Biochemist: The target is a type II toxin-antitoxin system RelE/ParE family toxin from Bacteroidota: MSKFALEEIDSIRGKQIFSKLIMDGICLFDEFASKLEEQYKSELDAIGYYMEAVANLQSLPDTKFRELKGGKGDVKEYEFKSRHLRVYVMQQKGGKIIVIGGYKNNQSKDILSFRSIKKQFLDSFKDIKS

The starting antibody Fv, numbered sequentially along its heavy (HC) and light (LC) chains, is: VH: QVQLVQSGAEVKKPGSSVKVSCKASGGTFRDYSIHWVRQAPGQGLEWMGGIAPDSGRTDYNQRFKGRVTITADESTSTAYMELSSLRSEDTAVYYCARIDFSPVDDETQNYWGQGTLVTVSS VL: DIVMTQTPLSLSVTPGQPASISCRSSQSLRSYSGLQLLHWYLQKPGQSPQLLIYFASDRASGVPDRFSGSGSGTDFTLKISRVEAEDVGVYYCMQSRQNPFTFGQGTKLEIK

Structure prediction before any mutation:
Amino acid sequence: MSKFALEEIDSIRGKQIFSKLIMDGICLFDEFASKLEEQYKSELDAIGYYMEAVANLQSLPDTKFRELKGGKGDVKEYEFKSRHLRVYVMQQKGGKIIVIGGYKNNQSKDILSFRSIKKQFLDSFKDIKS
Amino acid sequence: QVQLVQSGAEVKKPGSSVKVSCKASGGTFRDYSIHWVRQAPGQGLEWMGGIAPDSGRTDYNQRFKGRVTITADESTSTAYMELSSLRSEDTAVYYCARIDFSPVDDETQNYWGQGTLVTVSS
Amino acid sequence: DIVMTQTPLSLSVTPGQPASISCRSSQSLRSYSGLQLLHWYLQKPGQSPQLLIYFASDRASGVPDRFSGSGSGTDFTLKISRVEAEDVGVYYCMQSRQNPFTFGQGTKLEIK
Repeated sequence: MSKFALEEIDSIRGKQIFSKLIMDGICLFDEFASKLEEQYKSELDAIGYYMEAVANLQSLPDTKFRELKGGKGDVKEYEFKSRHLRVYVMQQKGGKIIVIGGYKNNQSKDILSFRSIKKQFLDSFKDIKS
Repeated sequence: QVQLVQSGAEVKKPGSSVKVSCKASGGTFRDYSIHWVRQAPGQGLEWMGGIAPDSGRTDYNQRFKGRVTITADESTSTAYMELSSLRSEDTAVYYCARIDFSPVDDETQNYWGQGTLVTVSS
Repeated sequence: DIVMTQTPLSLSVTPGQPASISCRSSQSLRSYSGLQLLHWYLQKPGQSPQLLIYFASDRASGVPDRFSGSGSGTDFTLKISRVEAEDVGVYYCMQSRQNPFTFGQGTKLEIK
């Protein structure tokens, strides 16, 4: 069973709290960011800007931030978007949890991974709380 | 070439409403937010709110306390701003603008309409 | 609301001379990714505002390189290396870090 932790992003100042998911001591989002090719770094900066906008309850077009369809359960799923990048987040009370990033052309596989990780995280919470 | 063309000047009585239109052409309407900014005579710029045209989601400056309603019609590529319960201090030029800043080269959008003078007098 | 304070509010400059305008915000305008969410506009007489600088230092398309922006956090500066007659108008800083977006009071630039 995977062990999970949350790392709050204190530098995002707003009405919503953004956290990064840590799975077995690894932040998958940070791994994605660290391996990102130079040509895509400005797109990740744009996504960071969109996260801050959402943290401040600003409305964004679906081309930048949308709710995913087809998810199961009560925890809402979202994606932040740039031309080539996708970052997948889940709803947390009072904020959002960043789970993984990926490229647009791998989206179907990445959504499956995101949903698998979300399920494992939510199941670990039930075990701990019960 | 993106252009924003606004409806013409209006003279209104206190207590009435005004609805200003902003027609976009020469670009993709649904992909970028439309914002409304006003400027009273001899004064600075004041953001009123904005809309994401694809979803219809809106953000408002709370200073207007529900007096402003912003809408968009994708089929005509037109955004609208309606200001109700008009007062003399609402006399201003009202601008629509397509404002979107991006660190990605060539993705920053900044286009303004010509402005619409609304005069509120008894 | 984030308060934006410009100085000076009025500036009279001999053509060919430099000009400098300061903008201070009541809160940091730095985003999580390190962008400075501070922008500069020029409103020429009788015209709509036009974007000069975005993200504190990036020139908008078609803006001459005599315009430059700098600063971070809460303190920002717009510089014009050599003022030309066409530069007259009112300069505004604007923050897009949070709603409501807010503008400075404006700095009126005139030719002496």

Structural biologist: All structures and binding effects here are computed estimates, untested by experiment.

Biochemist: What does HC P103->A/LC Y32->F/LC S96->R do?

Structural biologist: HC P103 rests on target D45 and A46. LC Y32 lies against target I9 and I12, its backbone bonding to E52, and LC S96 hydrogen-bonds to target Y49. The mutant ranks lower, so the starting design remains the baseline. No reliable pose emerges to show which substitution is responsible.

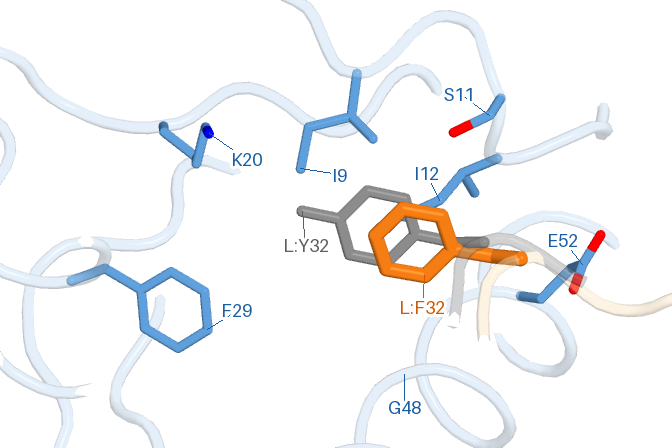
LC Y32->F is shown near target I9, I12 and E52, with the old side chain gray, the new one orange and target residues blue. In every panel, a dashed line is a polar contact in that particular model; a bond that most other predictions lack is treated as absent in the text.

Biochemist: And HC R57->K/LC R30->Y?

Structural biologist: HC R57 bonds to the target's L60 backbone and salt-bridges D62, while LC R30 grazes target E52. Predicted binding is stronger, making this the baseline. Both new residues touch the target only lightly, but LC R97 gains a hydrogen bond to the target's R13 backbone, so the benefit may be indirect.

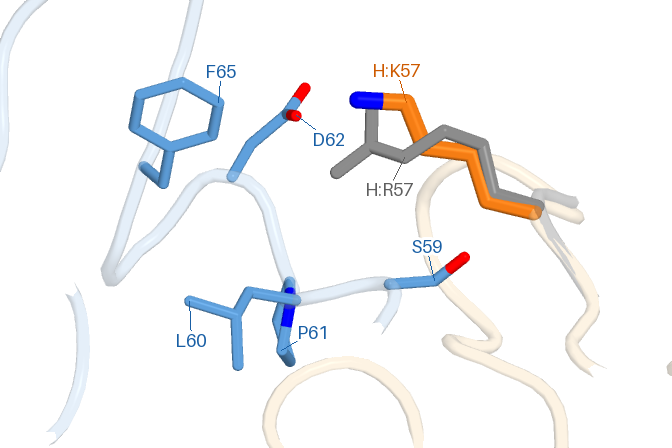
HC R57->K is shown beside target S59, L60 and D62.

Biochemist: What about HC D54->R/LC S96->N?

Structural biologist: HC D54 contacts target P61 and D62, bonding to the D62 backbone despite their like charges. LC S96 bonds to target Y49. Computed binding goes up sharply, and both substitutions are kept. In a shifted pose, HC R54 salt-bridges target D62 and bonds to the L60 backbone, while LC N96 retains the bond to target Y49. Charge pairing or a better-fitting amide could contribute.

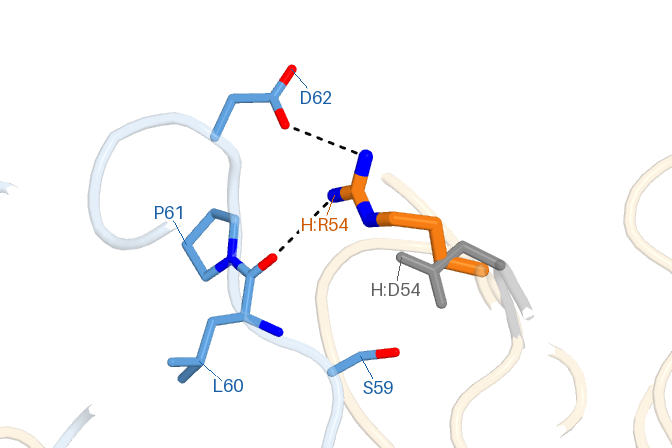
HC D54->R appears near target L60 and D62, with the old binder laid onto the new pose.

Biochemist: How does HC F101->L/LC Y32->Q fare?

Structural biologist: HC F101 brushes target Y49, and LC Y32 now covers target I9, S11, I12, G48 and E52. The modelled interaction gets much weaker, and the baseline stands. The mutant cannot be placed confidently, though glutamine may poorly replace a ring beside two isoleucines.

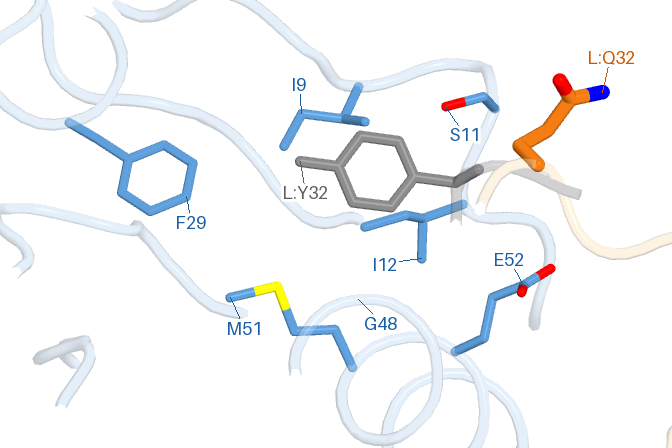
LC Y32->Q is shown among target I9, I12, G48 and E52.

Biochemist: And HC E107->D/LC R97->Q/LC Q98->W?

Structural biologist: HC E107 skims target K64. LC R97 salt-bridges target E52, bonds to the S11 backbone and lies against R13, to which LC Q98 hydrogen-bonds. This ranks lower and is dropped. The pose shifts, with HC D107 pairing with target R83, LC Q97 bonding to target E52 and N56, and LC W98 covering target R13, G14 and N56. These gains may not repay the lost salt bridge.

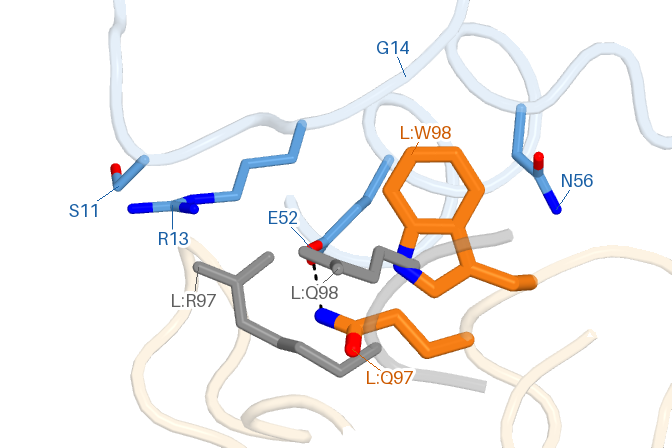
LC R97->Q/LC Q98->W is shown near target R13, E52 and N56.

Biochemist: What happens with HC E107->T/LC R97->K?

Structural biologist: Again, HC E107 starts near target K64, and LC R97 pairs with target E52. Predicted binding is much weaker, so neither is kept. HC T107 bonds to target K64, which loses its salt bridge with HC D100. LC K97 only bonds to target N56 through its backbone, suggesting that positive charge alone cannot replace arginine's reach and forked tip.

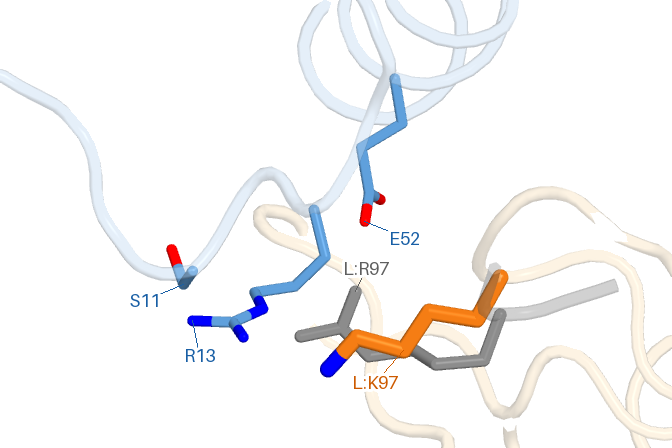
LC R97->K is shown with target S11, R13 and E52.

Biochemist: What about HC R54->D/LC Q98->K?

Structural biologist: HC R54 holds target L60 and D62, and LC Q98 bonds to target R13. Computed binding goes up, giving a new baseline. The pose shifts, HC D54 regains its original contacts, and LC K98 grazes target N56 and Q58. HC D31 picks up target T63, and HC D59 target Q58. The overall fit apparently matters more than a salt bridge from HC position 54.

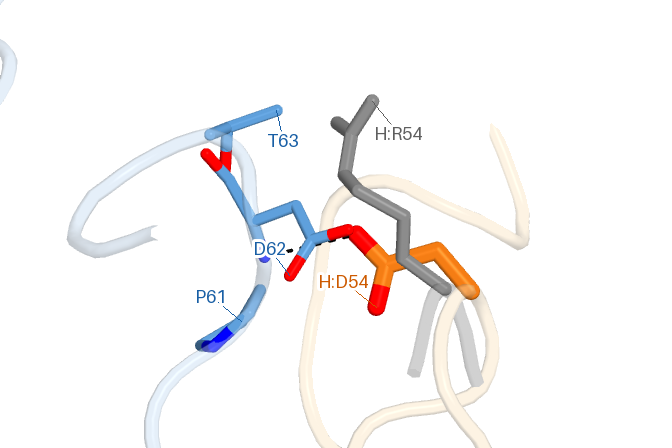
HC R54->D appears near target P61, D62 and T63, with the old binder laid onto the new pose.

Biochemist: And HC D31->M/HC S33->F/HC I99->L?

Structural biologist: HC D31 contacts target T63, HC S33 brushes target P61, and HC I99 has no steady partner. The mutant ranks far lower and is discarded. It docks differently, with HC M31 on target F65, R66 and Y78, HC F33 on target L57 through S59, and HC L99 near target S59. The substitutions together probably disfavor the earlier arrangement.

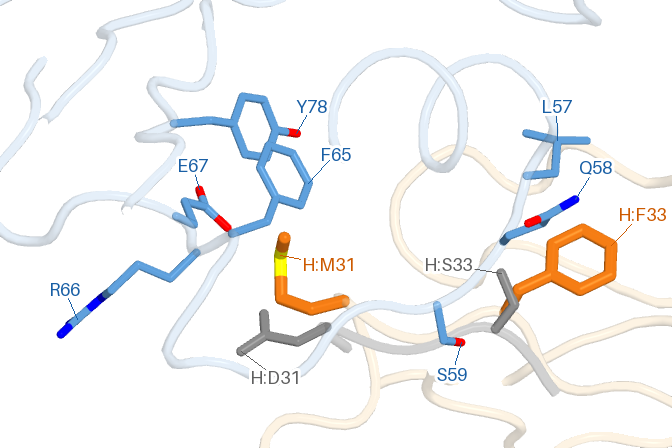
HC D31->M/HC S33->F appears near target Q58, F65 and Y78, with the old binder laid onto the new pose.

Biochemist: How does HC D54->H/HC V104->H/LC Y32->L compare?

Structural biologist: HC D54 meets target P61 and D62, HC V104 sits on target S42 and E43, and LC Y32 covers the target's I9 and I12 patch. Computed binding goes down steeply, leaving the baseline unchanged. Without a dependable pose, contacts cannot explain the drop.

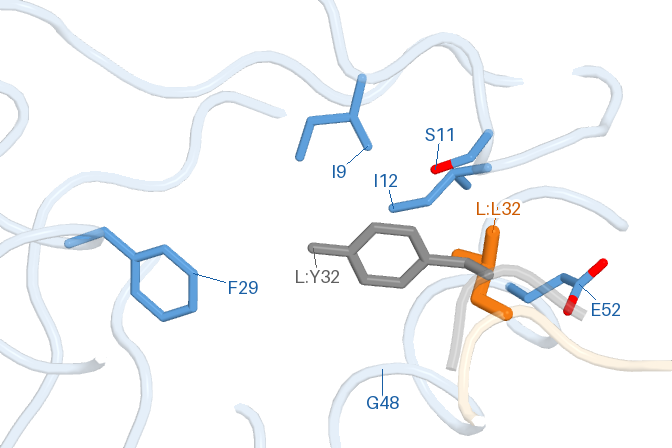
LC Y32->L is shown beside target I9, I12 and G48.

Biochemist: What does LC S28->G/LC N99->S do?

Structural biologist: LC S28 skims target R13, while LC N99 presses against target Q58 and hydrogen-bonds to it. The modelled interaction gets far weaker, so the baseline stays. Neither new residue keeps a steady contact, and HC D59 also loses target Q58. Serine may be too short to secure this target loop, although glycine could also loosen the antibody.

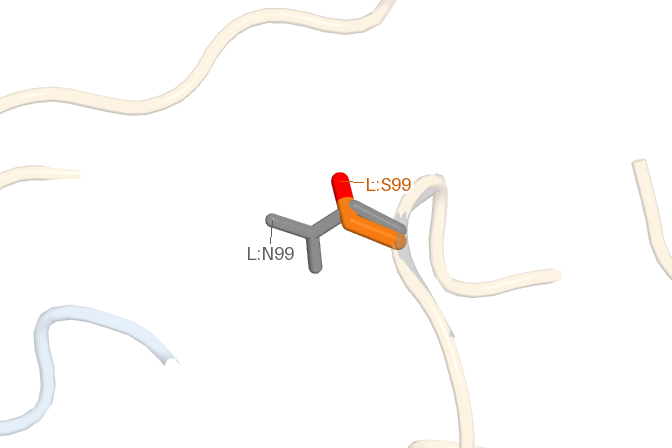
LC N99->S appears with the old binder laid onto the new pose and no target residue close enough to draw.

Biochemist: And HC K57->F/HC S102->F?

Structural biologist: In this baseline, HC K57 bonds to the target's L60 backbone and salt-bridges D62, while HC S102 grazes target A46. Predicted binding is much weaker, and both are dropped. HC F57 meets target L57, and HC F102 lies against target Y50, L60, P61 and K64. The pose shifts, suggesting that the added bulk displaces useful polar contacts.

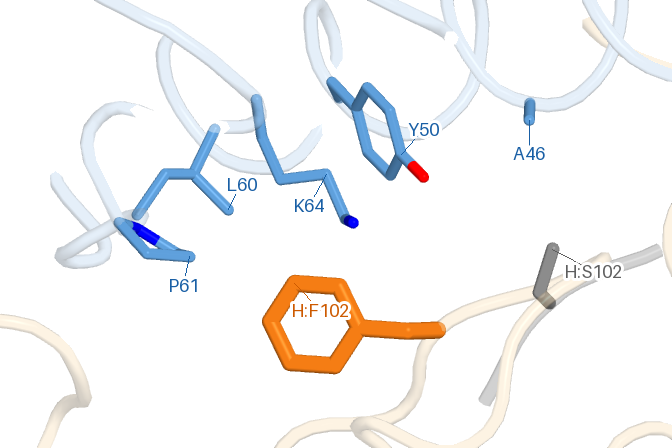
HC S102->F is shown among target Y50, L60, P61 and K64.

Biochemist: What about HC P103->A/LC Y32->L?

Structural biologist: HC P103 rests on target D45 and A46, and LC Y32 on target I9, S11, I12 and G48. This ranks far lower, so the baseline holds. No trustworthy pose results. Every mutant replacing LC Y32 has fared poorly, which suggests the tyrosine matters, though it never changes alone.

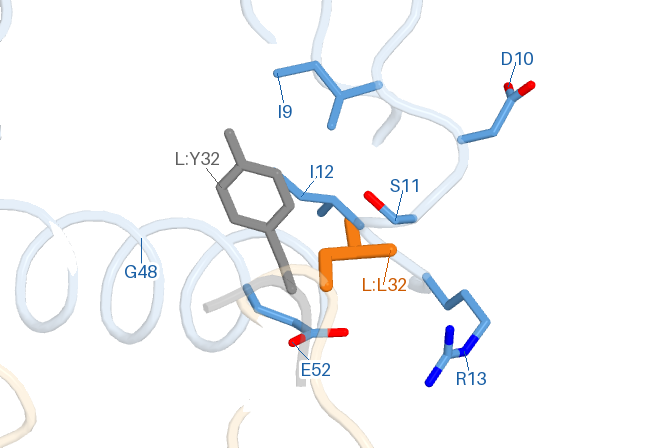
LC Y32->L appears near target I9, I12 and G48, with the mutant laid onto the baseline pose.

Biochemist: How does HC S33->F/HC N110->D/LC K98->Q fare?

Structural biologist: HC S33 brushes target P61, HC N110 has no steady contact, and LC K98 grazes target N56 and Q58. The modelled interaction gets stronger, and this becomes the baseline. HC F33 settles against target S59, HC D110 still lacks a partner, and LC Q98 skims target Q58. The ring's packing may help, but it also appeared in a much lower-ranking mutant, so context seems important.

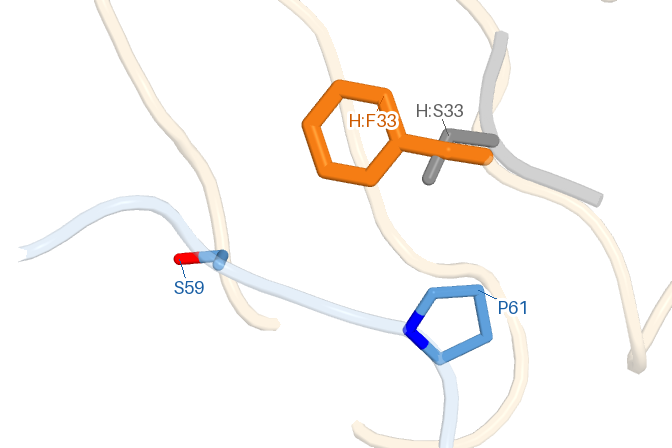
HC S33->F is shown with target S59 and P61.

Biochemist: And HC D59->R/LC S31->D?

Structural biologist: HC D59 contacts target Q58 and bonds to both the backbone and side chain of S59. LC S31 lightly touches target E52. Computed binding goes down sharply, and neither is kept. The pose is uncertain, but arginine cannot accept hydrogen bonds as aspartate does, and LC D31 might repel target E52.

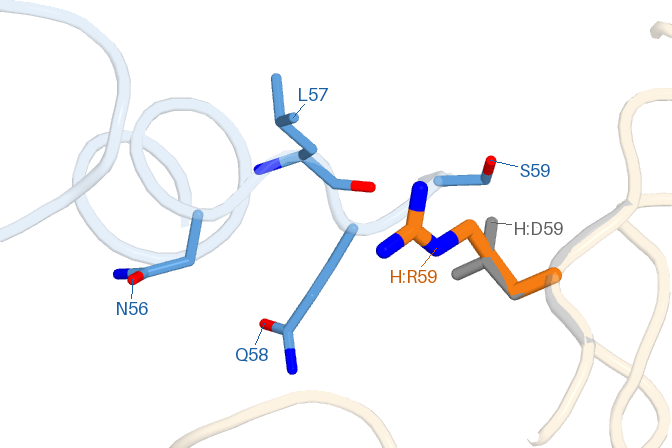
HC D59->R appears near target Q58 and S59, with the mutant laid onto the baseline pose.

Biochemist: Which design is best overall?

Structural biologist: The one carrying HC S33->F/HC R57->K/HC N110->D/LC R30->Y/LC S96->N, with HC D54 and LC Q98 restored. It ranks far higher than the start and has a confidently predicted interface.

Its sequence is: VH: QVQLVQSGAEVKKPGSSVKVSCKASGGTFRDYFIHWVRQAPGQGLEWMGGIAPDSGKTDYNQRFKGRVTITADESTSTAYMELSSLRSEDTAVYYCARIDFSPVDDETQDYWGQGTLVTVSS VL: DIVMTQTPLSLSVTPGQPASISCRSSQSLYSYSGLQLLHWYLQKPGQSPQLLIYFASDRASGVPDRFSGSGSGTDFTLKISRVEAEDVGVYYCMQNRQNPFTFGQGTKLEIK

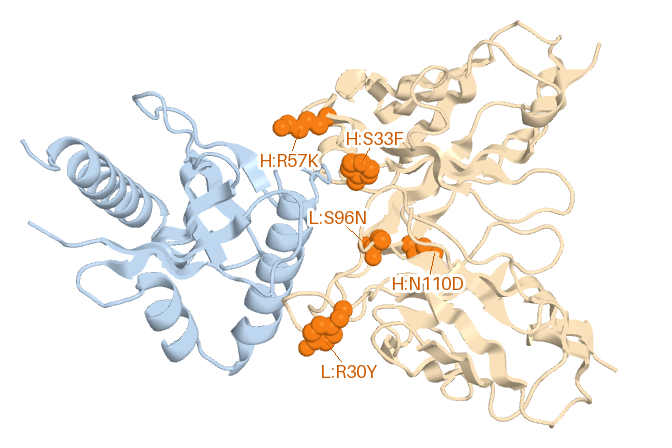
The whole final complex shows the target pale blue, the binder pale orange and side chains differing from the start as orange spheres.

Biochemist: What does this target want from a binder?

Structural biologist: Substitutions always come in groups, so individual preferences are inferences. Along the target's Q58 to K64 loop, the predictions favor mostly polar partners: an amide at LC N99 for target Q58, a carboxylate at HC D59 for target S59, and another at HC D100 for target K64. HC D31, HC D54 and the HC F33 ring add packing there.

On the target's helix, they favor compact nonpolar HC P103 and HC V104, arginine at LC 97 for target E52, and hydrogen bonding from LC N96 to target Y49, which LC L35, LC L37 and LC F55 surround. They also favor tyrosine at LC 32 against target I9 and I12.

They disfavor mutants that replace that tyrosine or arginine, shorten LC N99, reverse the charge of HC D59, or put rings at both HC 57 and HC 102.